# Minibinder designs against a Chryseobacterium integrase core domain

The target is an integrase core domain-containing protein from Chryseobacterium, possibly just one domain of it. The binder is a 66-residue minibinder.

Target sequence: MNLKLRVKRKRRIPKRIKEKLMVPDRVNETWSIDFMSDALSNGRRFRVLNVIDDYNRESLINEAFYSIPGVRLVQKLKELIVYRPKPKNIRTDNGPEFLSKVFVDFCKVNDIELQYIQPGKPSQNAYIERLNRTFREDVLDAYLFGSIMEVNAIAYEWQINYKSNHPHTSLNGLSPWLYAKESLVN

Starting binder: DYLDELKRNPKFERYFRHQYRRFRREGGSSLDDFVAYFRAALAGSIASEISVTPDEVRELYRAFIQ

Folding the sequences together gives this model.
């Protein structure tokens, strides 16, 4: 009489744990900055300045300009820190605006550590790249714009909705603003 | 011609493809329904000096999607 032993199925070996993103543990620790490029309906080109808080994924700036020289980047950051604590560090790529003397000096004067994204560490940009994709889907590709004033009107409405209502799986399903509020209460 | 200019406009092509993807995600399937959907979206566009007839939308669909 053959007793059939209970066959243990080979358990799936867990996939190699991927290197986790360097996630800050509070708002205003790390801001990420990037640019997007697009065009108006008539082909005139413009750029978008995007700034995100890496902790709660809050979008801090989403603004279109026909050009963004280093002095304009610095002006927008100065306006932001008038009513918001400055970050400990800013993360960017090595684009010419981020290598400009005016931007580097701004970071130095304000005791902000400037961190350039390193080749071979793709996860360092993940949150701002996701923001860029969402902004492209919801704003840039969703309309035909005739001016950057129209882009900025839609971007303003998008930013408020994104902060208040956009759920993030990495934030336990909360929006950036609700995640920041919950953290402050606790 | 006007339609040829739209076909060569990269921003218009991205807008057209975006509207088609959104239409499909929302459960749309027929070309006739897409034609109405796209014309309504374009009429609501902020920069709407651009207009297209239903037959022009069908021609753009063949150019951009098929």

The target's site spans Asp38 to Ser41, Arg136 and Glu137, Leu140 to Gly146, Glu150 and Ile154, mixing acidic side chains with a largely nonpolar loop. The binder meets it with its second helix and adjacent loops.

All structures and binding outcomes here come from prediction, not measurement. Each design is compared with the parent, the best design so far.

## Methionine in place of Gln19, leucine in place of Ile50

Introduce these two changes and predicted binding declines. Methionine cannot reproduce the hydrogen bond from the binder's helical Gln19 to the backbone of target Ala142, while loop position 50 only grazes target Leu144 either way. The lost bond is a plausible cause, though neither change is tested alone.

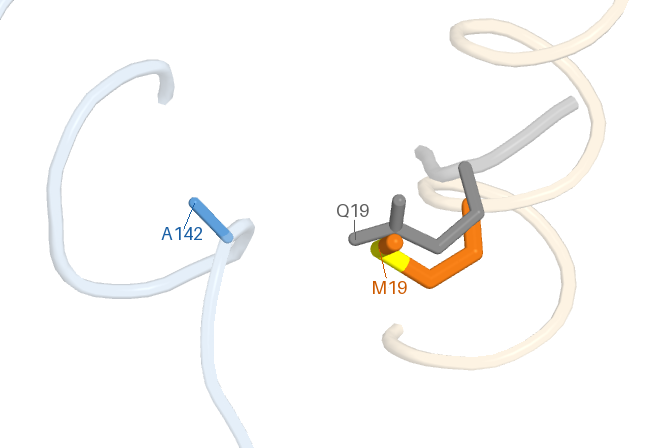
Methionine in place of Gln19 beside target Ala142, with the old side chain gray, the new one orange and target residues blue. The close-ups each come from a single predicted structure, whose polar contacts are dashed; the discussion ignores those that don't recur across predictions.

## Serine in place of His18, lysine in place of Ile46

This complex is predicted to bind more tightly than the parent. In the helix, His18 lies against target Glu137, Asp141 and Ala142; the smaller serine hydrogen-bonds to the Asp141 backbone, and binder Arg22 gains a salt bridge with Glu137. In the loop, Lys46 keeps isoleucine's packing on target Glu150 and Ile154, adding contact with Phe145 and a backbone bond to Leu144. Binder Lys11 and Arg14 each give up a salt bridge. The changes share the credit, and both carry forward.

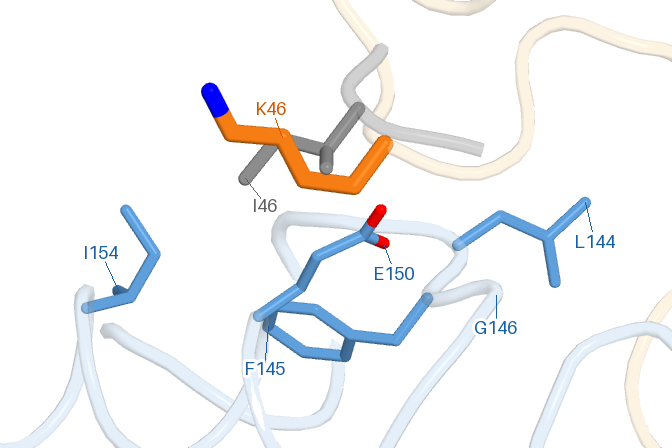
Lysine in place of Ile46, with target Leu144, Phe145, Glu150 and Ile154.

## Arginine in place of Ser18

This design behaves as a severely compromised binder in the prediction. Arginine trades serine's backbone bond to target Asp141 for packing on that residue and a salt bridge with Glu137. The charge suits the acidic surface, so bulk may be the problem.

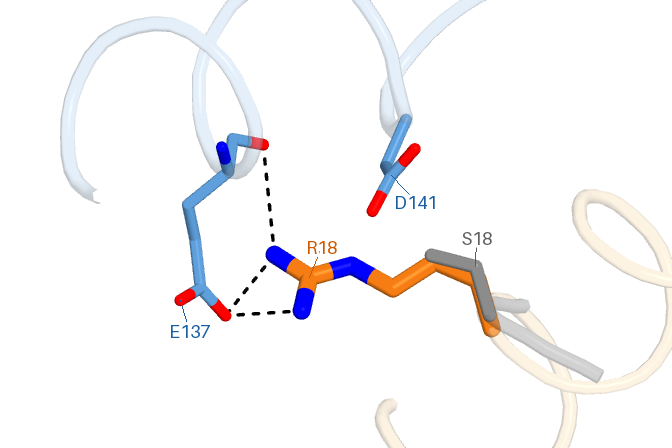
Arginine in place of Ser18, with target Glu137 and Asp141.

## Valine in place of Ala47

Valine here is likely neutral for binding, and the parent stays. The binder's loop residue moves its packing from target Leu144 to Phe145, and both it and Lys46 lose their backbone bonds to Leu144. The new nonpolar contact may offset that loss.

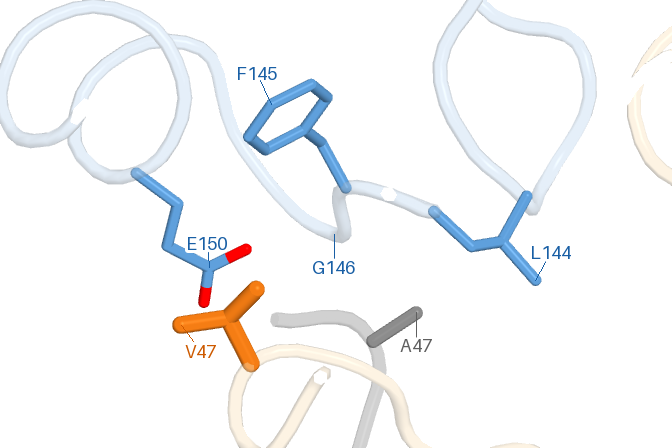
Valine in place of Ala47 near target Leu144 and Phe145, with the old binder overlaid on the new pose.

## Proline in place of Ser48

Should the binder carry this proline, its affinity is expected to rise. Neither residue makes lasting contact with the target, but nearby binder Lys46 gains packing on target Tyr143 and a backbone bond to Gly146. Proline restricts the backbone and may hold the loop in a shape that fits. This design becomes the parent.

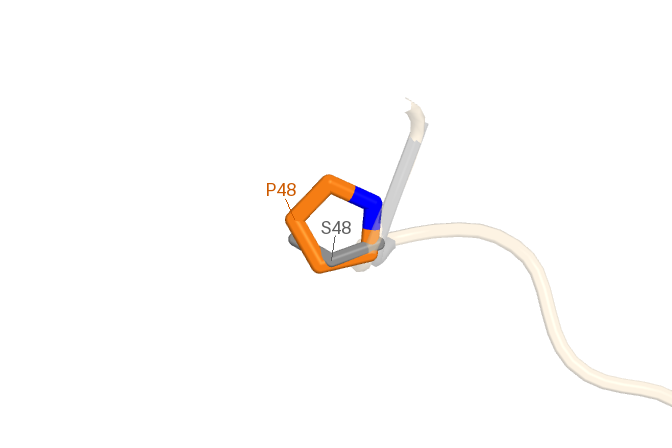
Proline in place of Ser48, with no target residue near enough to draw.

## Asparagine in place of Arg22

The computed outcome is negative for binding. From the binder's helix, Arg22 pairs with target Glu137, hydrogen-bonds to its backbone and rests on Ala142. Short, neutral asparagine keeps none of this, and binder Arg25 also loses its salt bridge with Glu137. Reach and positive charge both appear useful.

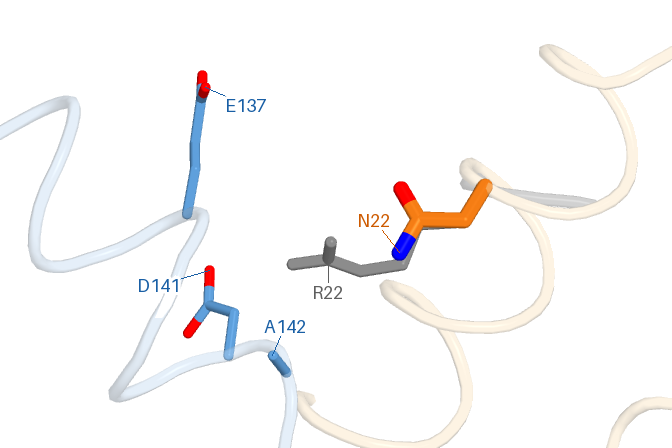
Asparagine in place of Arg22, with target Glu137, Asp141 and Ala142.

## Arginine in place of Phe12

Put arginine here and modelled binding drops sharply. The helix's Phe12 sits against target Leu144, whereas arginine merely brushes Ser41, and binder Glu49 loses its hydrogen bond to that serine. A charged group is probably a poor substitute for a ring covering leucine.

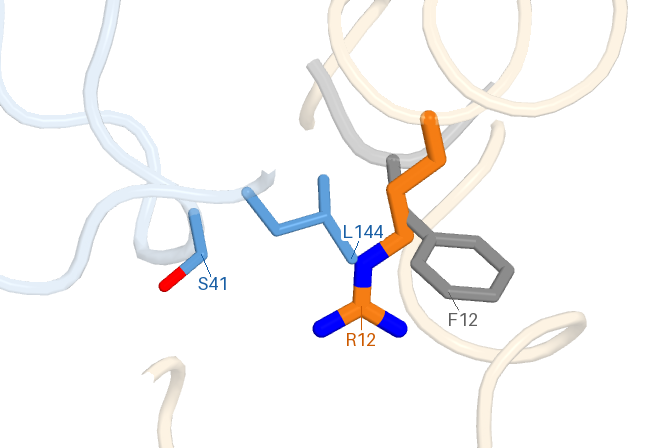
Arginine in place of Phe12, with target Ser41 and Leu144.

## Glycine in place of Lys46

This complex is predicted to bind far less tightly than the parent. Glycine keeps the backbone bond to target Leu144 but loses the one to Gly146, along with all packing on Tyr143, Phe145, Glu150 and Ile154. Lysine's long carbon chain seems to serve as a nonpolar surface, and glycine may also loosen the loop.

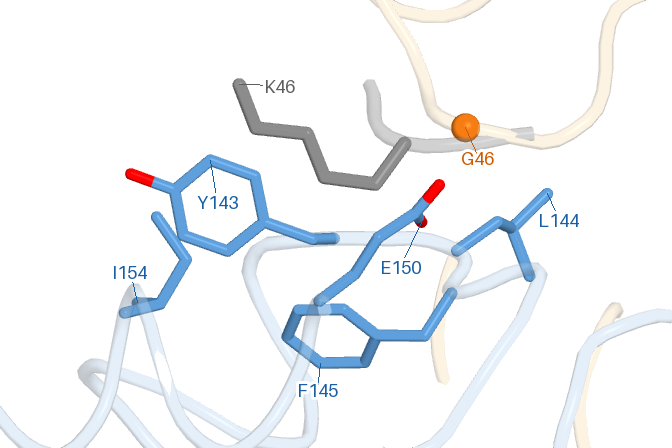
Glycine in place of Lys46, with target Tyr143, Phe145, Glu150 and Ile154.

## Leucine in place of Arg14, valine in place of Ile50

The design is modelled as equivalent to the parent, which is retained. The helix's Arg14 pairs with target Asp141 but lies near the like-charged Arg136; leucine leaves both behind, so attraction and repulsion may cancel. Binder Val50 packs on target Leu144, which isoleucine only skims, and could also be compensating.

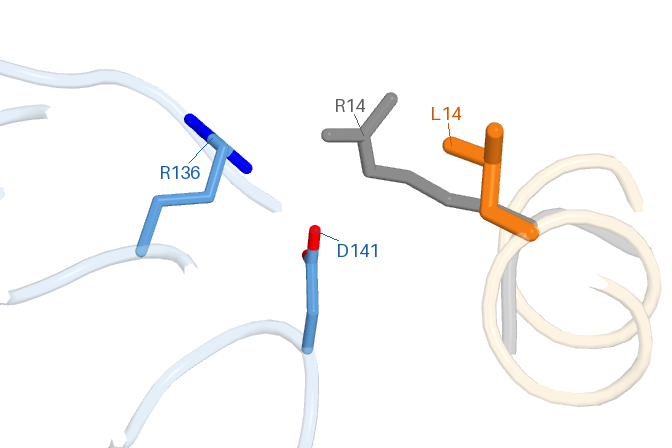
Leucine in place of Arg14, with target Arg136 and Asp141.

## Histidine in place of Ser18

Restoring histidine is likely detrimental to binding. It again covers target Glu137, Asp141 and Ala142 and bonds to the Glu137 backbone, while binder Arg22 loses its hold on Glu137 and Ala142. Contacts regained by binder Lys11 and Tyr15 do not make up the difference. As with arginine, a larger residue at 18 fares worse than serine, here perhaps by displacing Arg22.

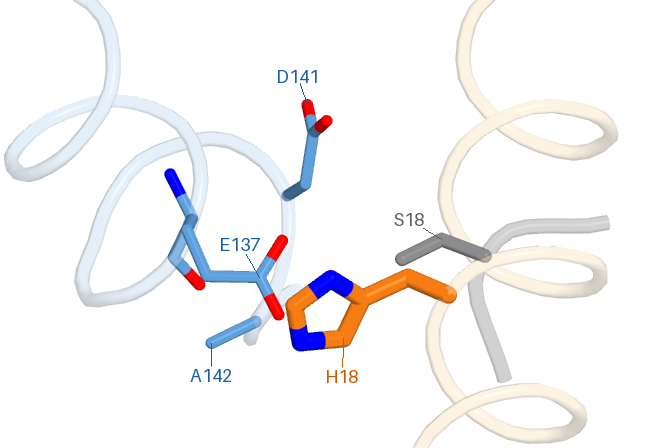
Histidine in place of Ser18, with target Glu137, Asp141 and Ala142.

## Lysine in place of Tyr15, tyrosine in place of Arg22

Should the binder carry both changes, its predicted affinity falls steeply. The helix loses the ring that lies on target Tyr143 and Leu144 and the arginine that pairs with Glu137. The binder cannot be placed reliably, so its new contacts are unknown, and either change could be responsible.

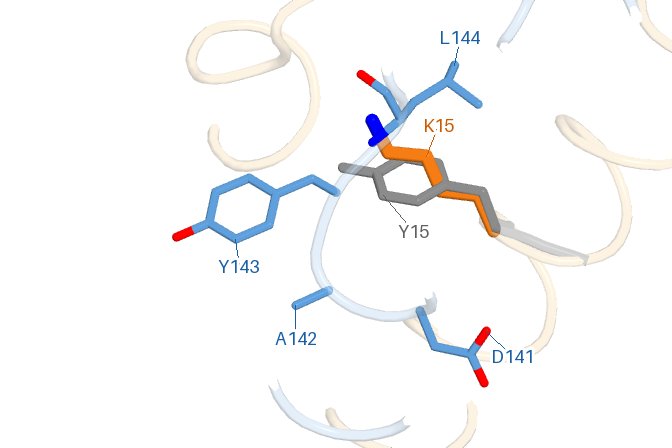
Lysine in place of Tyr15, overlaid on the parent's pose, with target Tyr143 and Leu144.

## Alanine in place of Ser45, glycine in place of Ala47

The computed result is strongly negative for binding. Alanine lacks the hydroxyl with which binder Ser45 bonds to the backbone of target Leu144, and glycine gives up Ala47's packing and backbone bond there. The binder shifts, and its Asn9 loses a bond to target Ser41. Together the changes seem to unseat the loop.

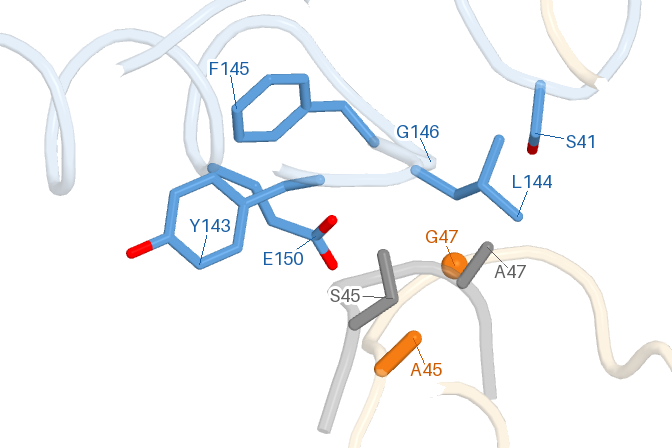
Alanine in place of Ser45 and glycine in place of Ala47, with target Leu144, Phe145 and Gly146.

## Aspartate in place of Asn9, tyrosine in place of Phe12

Make these changes and a large decline in binding is predicted. The binder's loop residue Asn9 hydrogen-bonds to the backbone of target Ser41; aspartate, unable to donate such a bond, makes no stable contact. Tyrosine still packs on target Leu144, but the binder moves and its Arg22 lets go of Glu137. Aspartate is the likelier culprit, though tyrosine's hydroxyl may contribute.

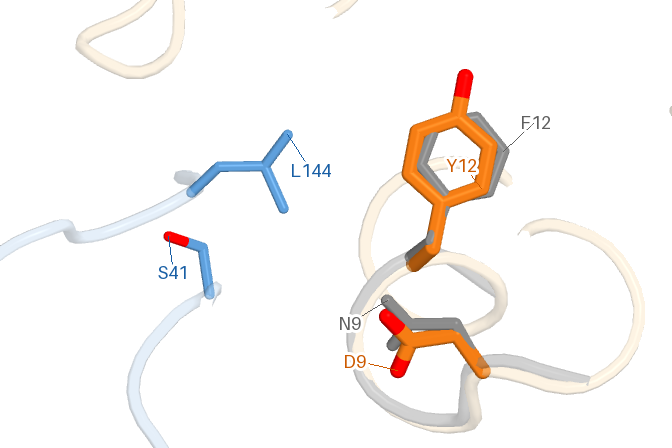
Aspartate in place of Asn9 and tyrosine in place of Phe12 near target Ser41 and Leu144, with the old binder overlaid on the new pose.

## Isoleucine in place of Gln19

The modelled complex binds less tightly than the parent. Both residues only graze target Asp141 and Ala142, so direct contacts explain little. Binder Arg22, a helical turn away, loses its bonds to target Glu137, suggesting that a nonpolar neighbor disturbs it.

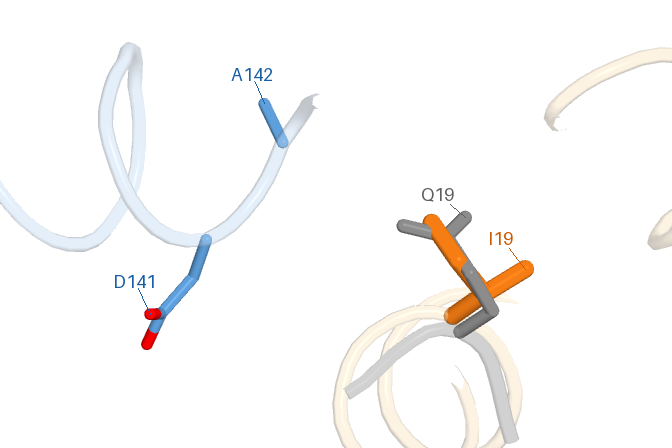
Isoleucine in place of Gln19, with target Asp141 and Ala142.

## Lysine in place of Glu49

This design is predicted to be a weaker binder. The loop's Glu49 hydrogen-bonds to target Ser41, while lysine finds no lasting partner. The target's serine appears to suit an acceptor at this position.

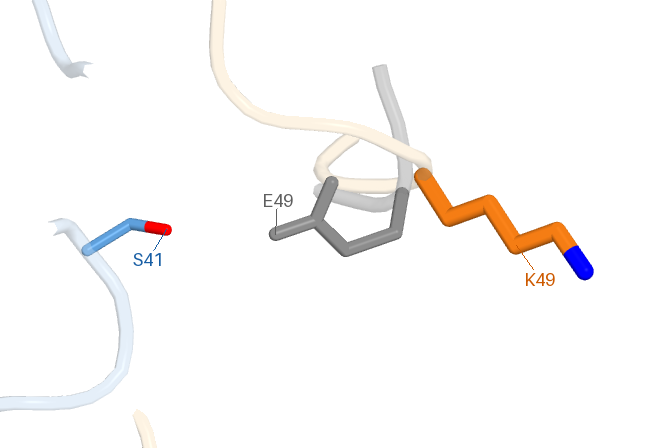
Lysine in place of Glu49, with target Ser41.

## Glutamate in place of Arg22

Glutamate is likely very detrimental to binding. Like asparagine, it loses arginine's contacts with target Glu137 and Ala142. The penalty is larger, probably because it also brings negative charge toward an acidic patch.

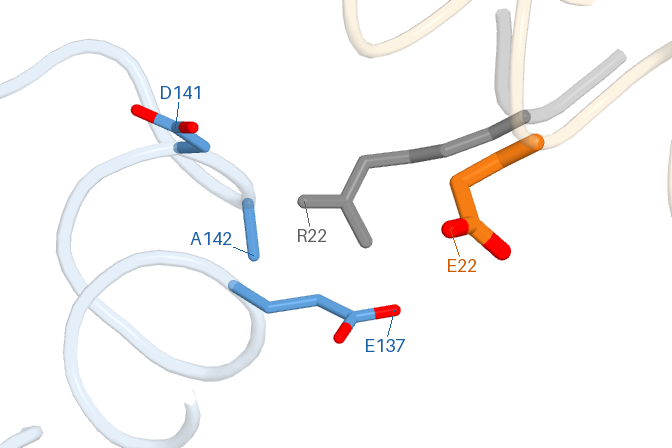
Glutamate in place of Arg22, with target Glu137, Asp141 and Ala142.

## What the target wants from a binder

The best design carries serine in place of His18, lysine in place of Ile46 and proline in place of Ser48. It is predicted to bind far better than the starting binder, with a confidently modelled interface.

Final binder: DYLDELKRNPKFERYFRSQYRRFRREGGSSLDDFVAYFRAALAGSKAPEISVTPDEVRELYRAFIQ

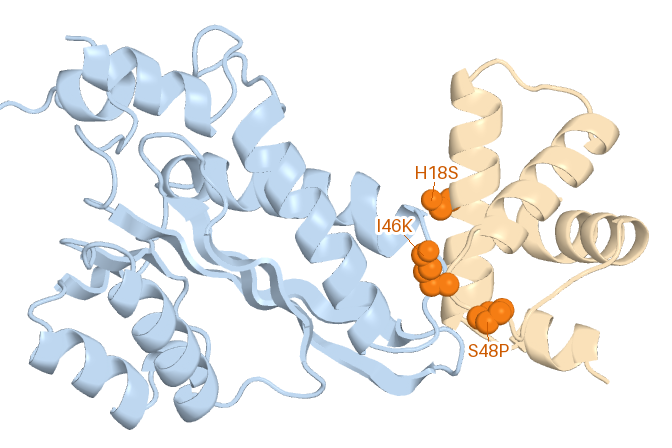
The final complex, with the target pale blue, the binder pale orange and side chains that differ from the start as orange spheres.

Along the binder's helix, the predictions favor long, positive side chains facing the target's acids, notably Arg22 at Glu137. Arg21 and Arg25 also pair with Glu137, and Lys11 with Asp38, though none of these is varied. Position 18 does best with small serine and position 19 with glutamine. Phe12 and Tyr15 supply aromatic cover for target Leu144.

In the binder's loops, the predictions favor a long side chain at 46 lying across target Phe145, Glu150 and Ile154, and proline at 48. They also favor keeping hydrogen-bonding residues: Ser45 for target Leu144, and Asn9 and Glu49 for target Ser41, with only Glu49 tested alone. Valine at 47 is tolerated, as is leucine at 14 together with valine at 50.

The changes to avoid, by these predictions, are bulk at 18, a short or acidic residue at 22, arginine at 12, isoleucine at 19, glycine at 46 and lysine at 49.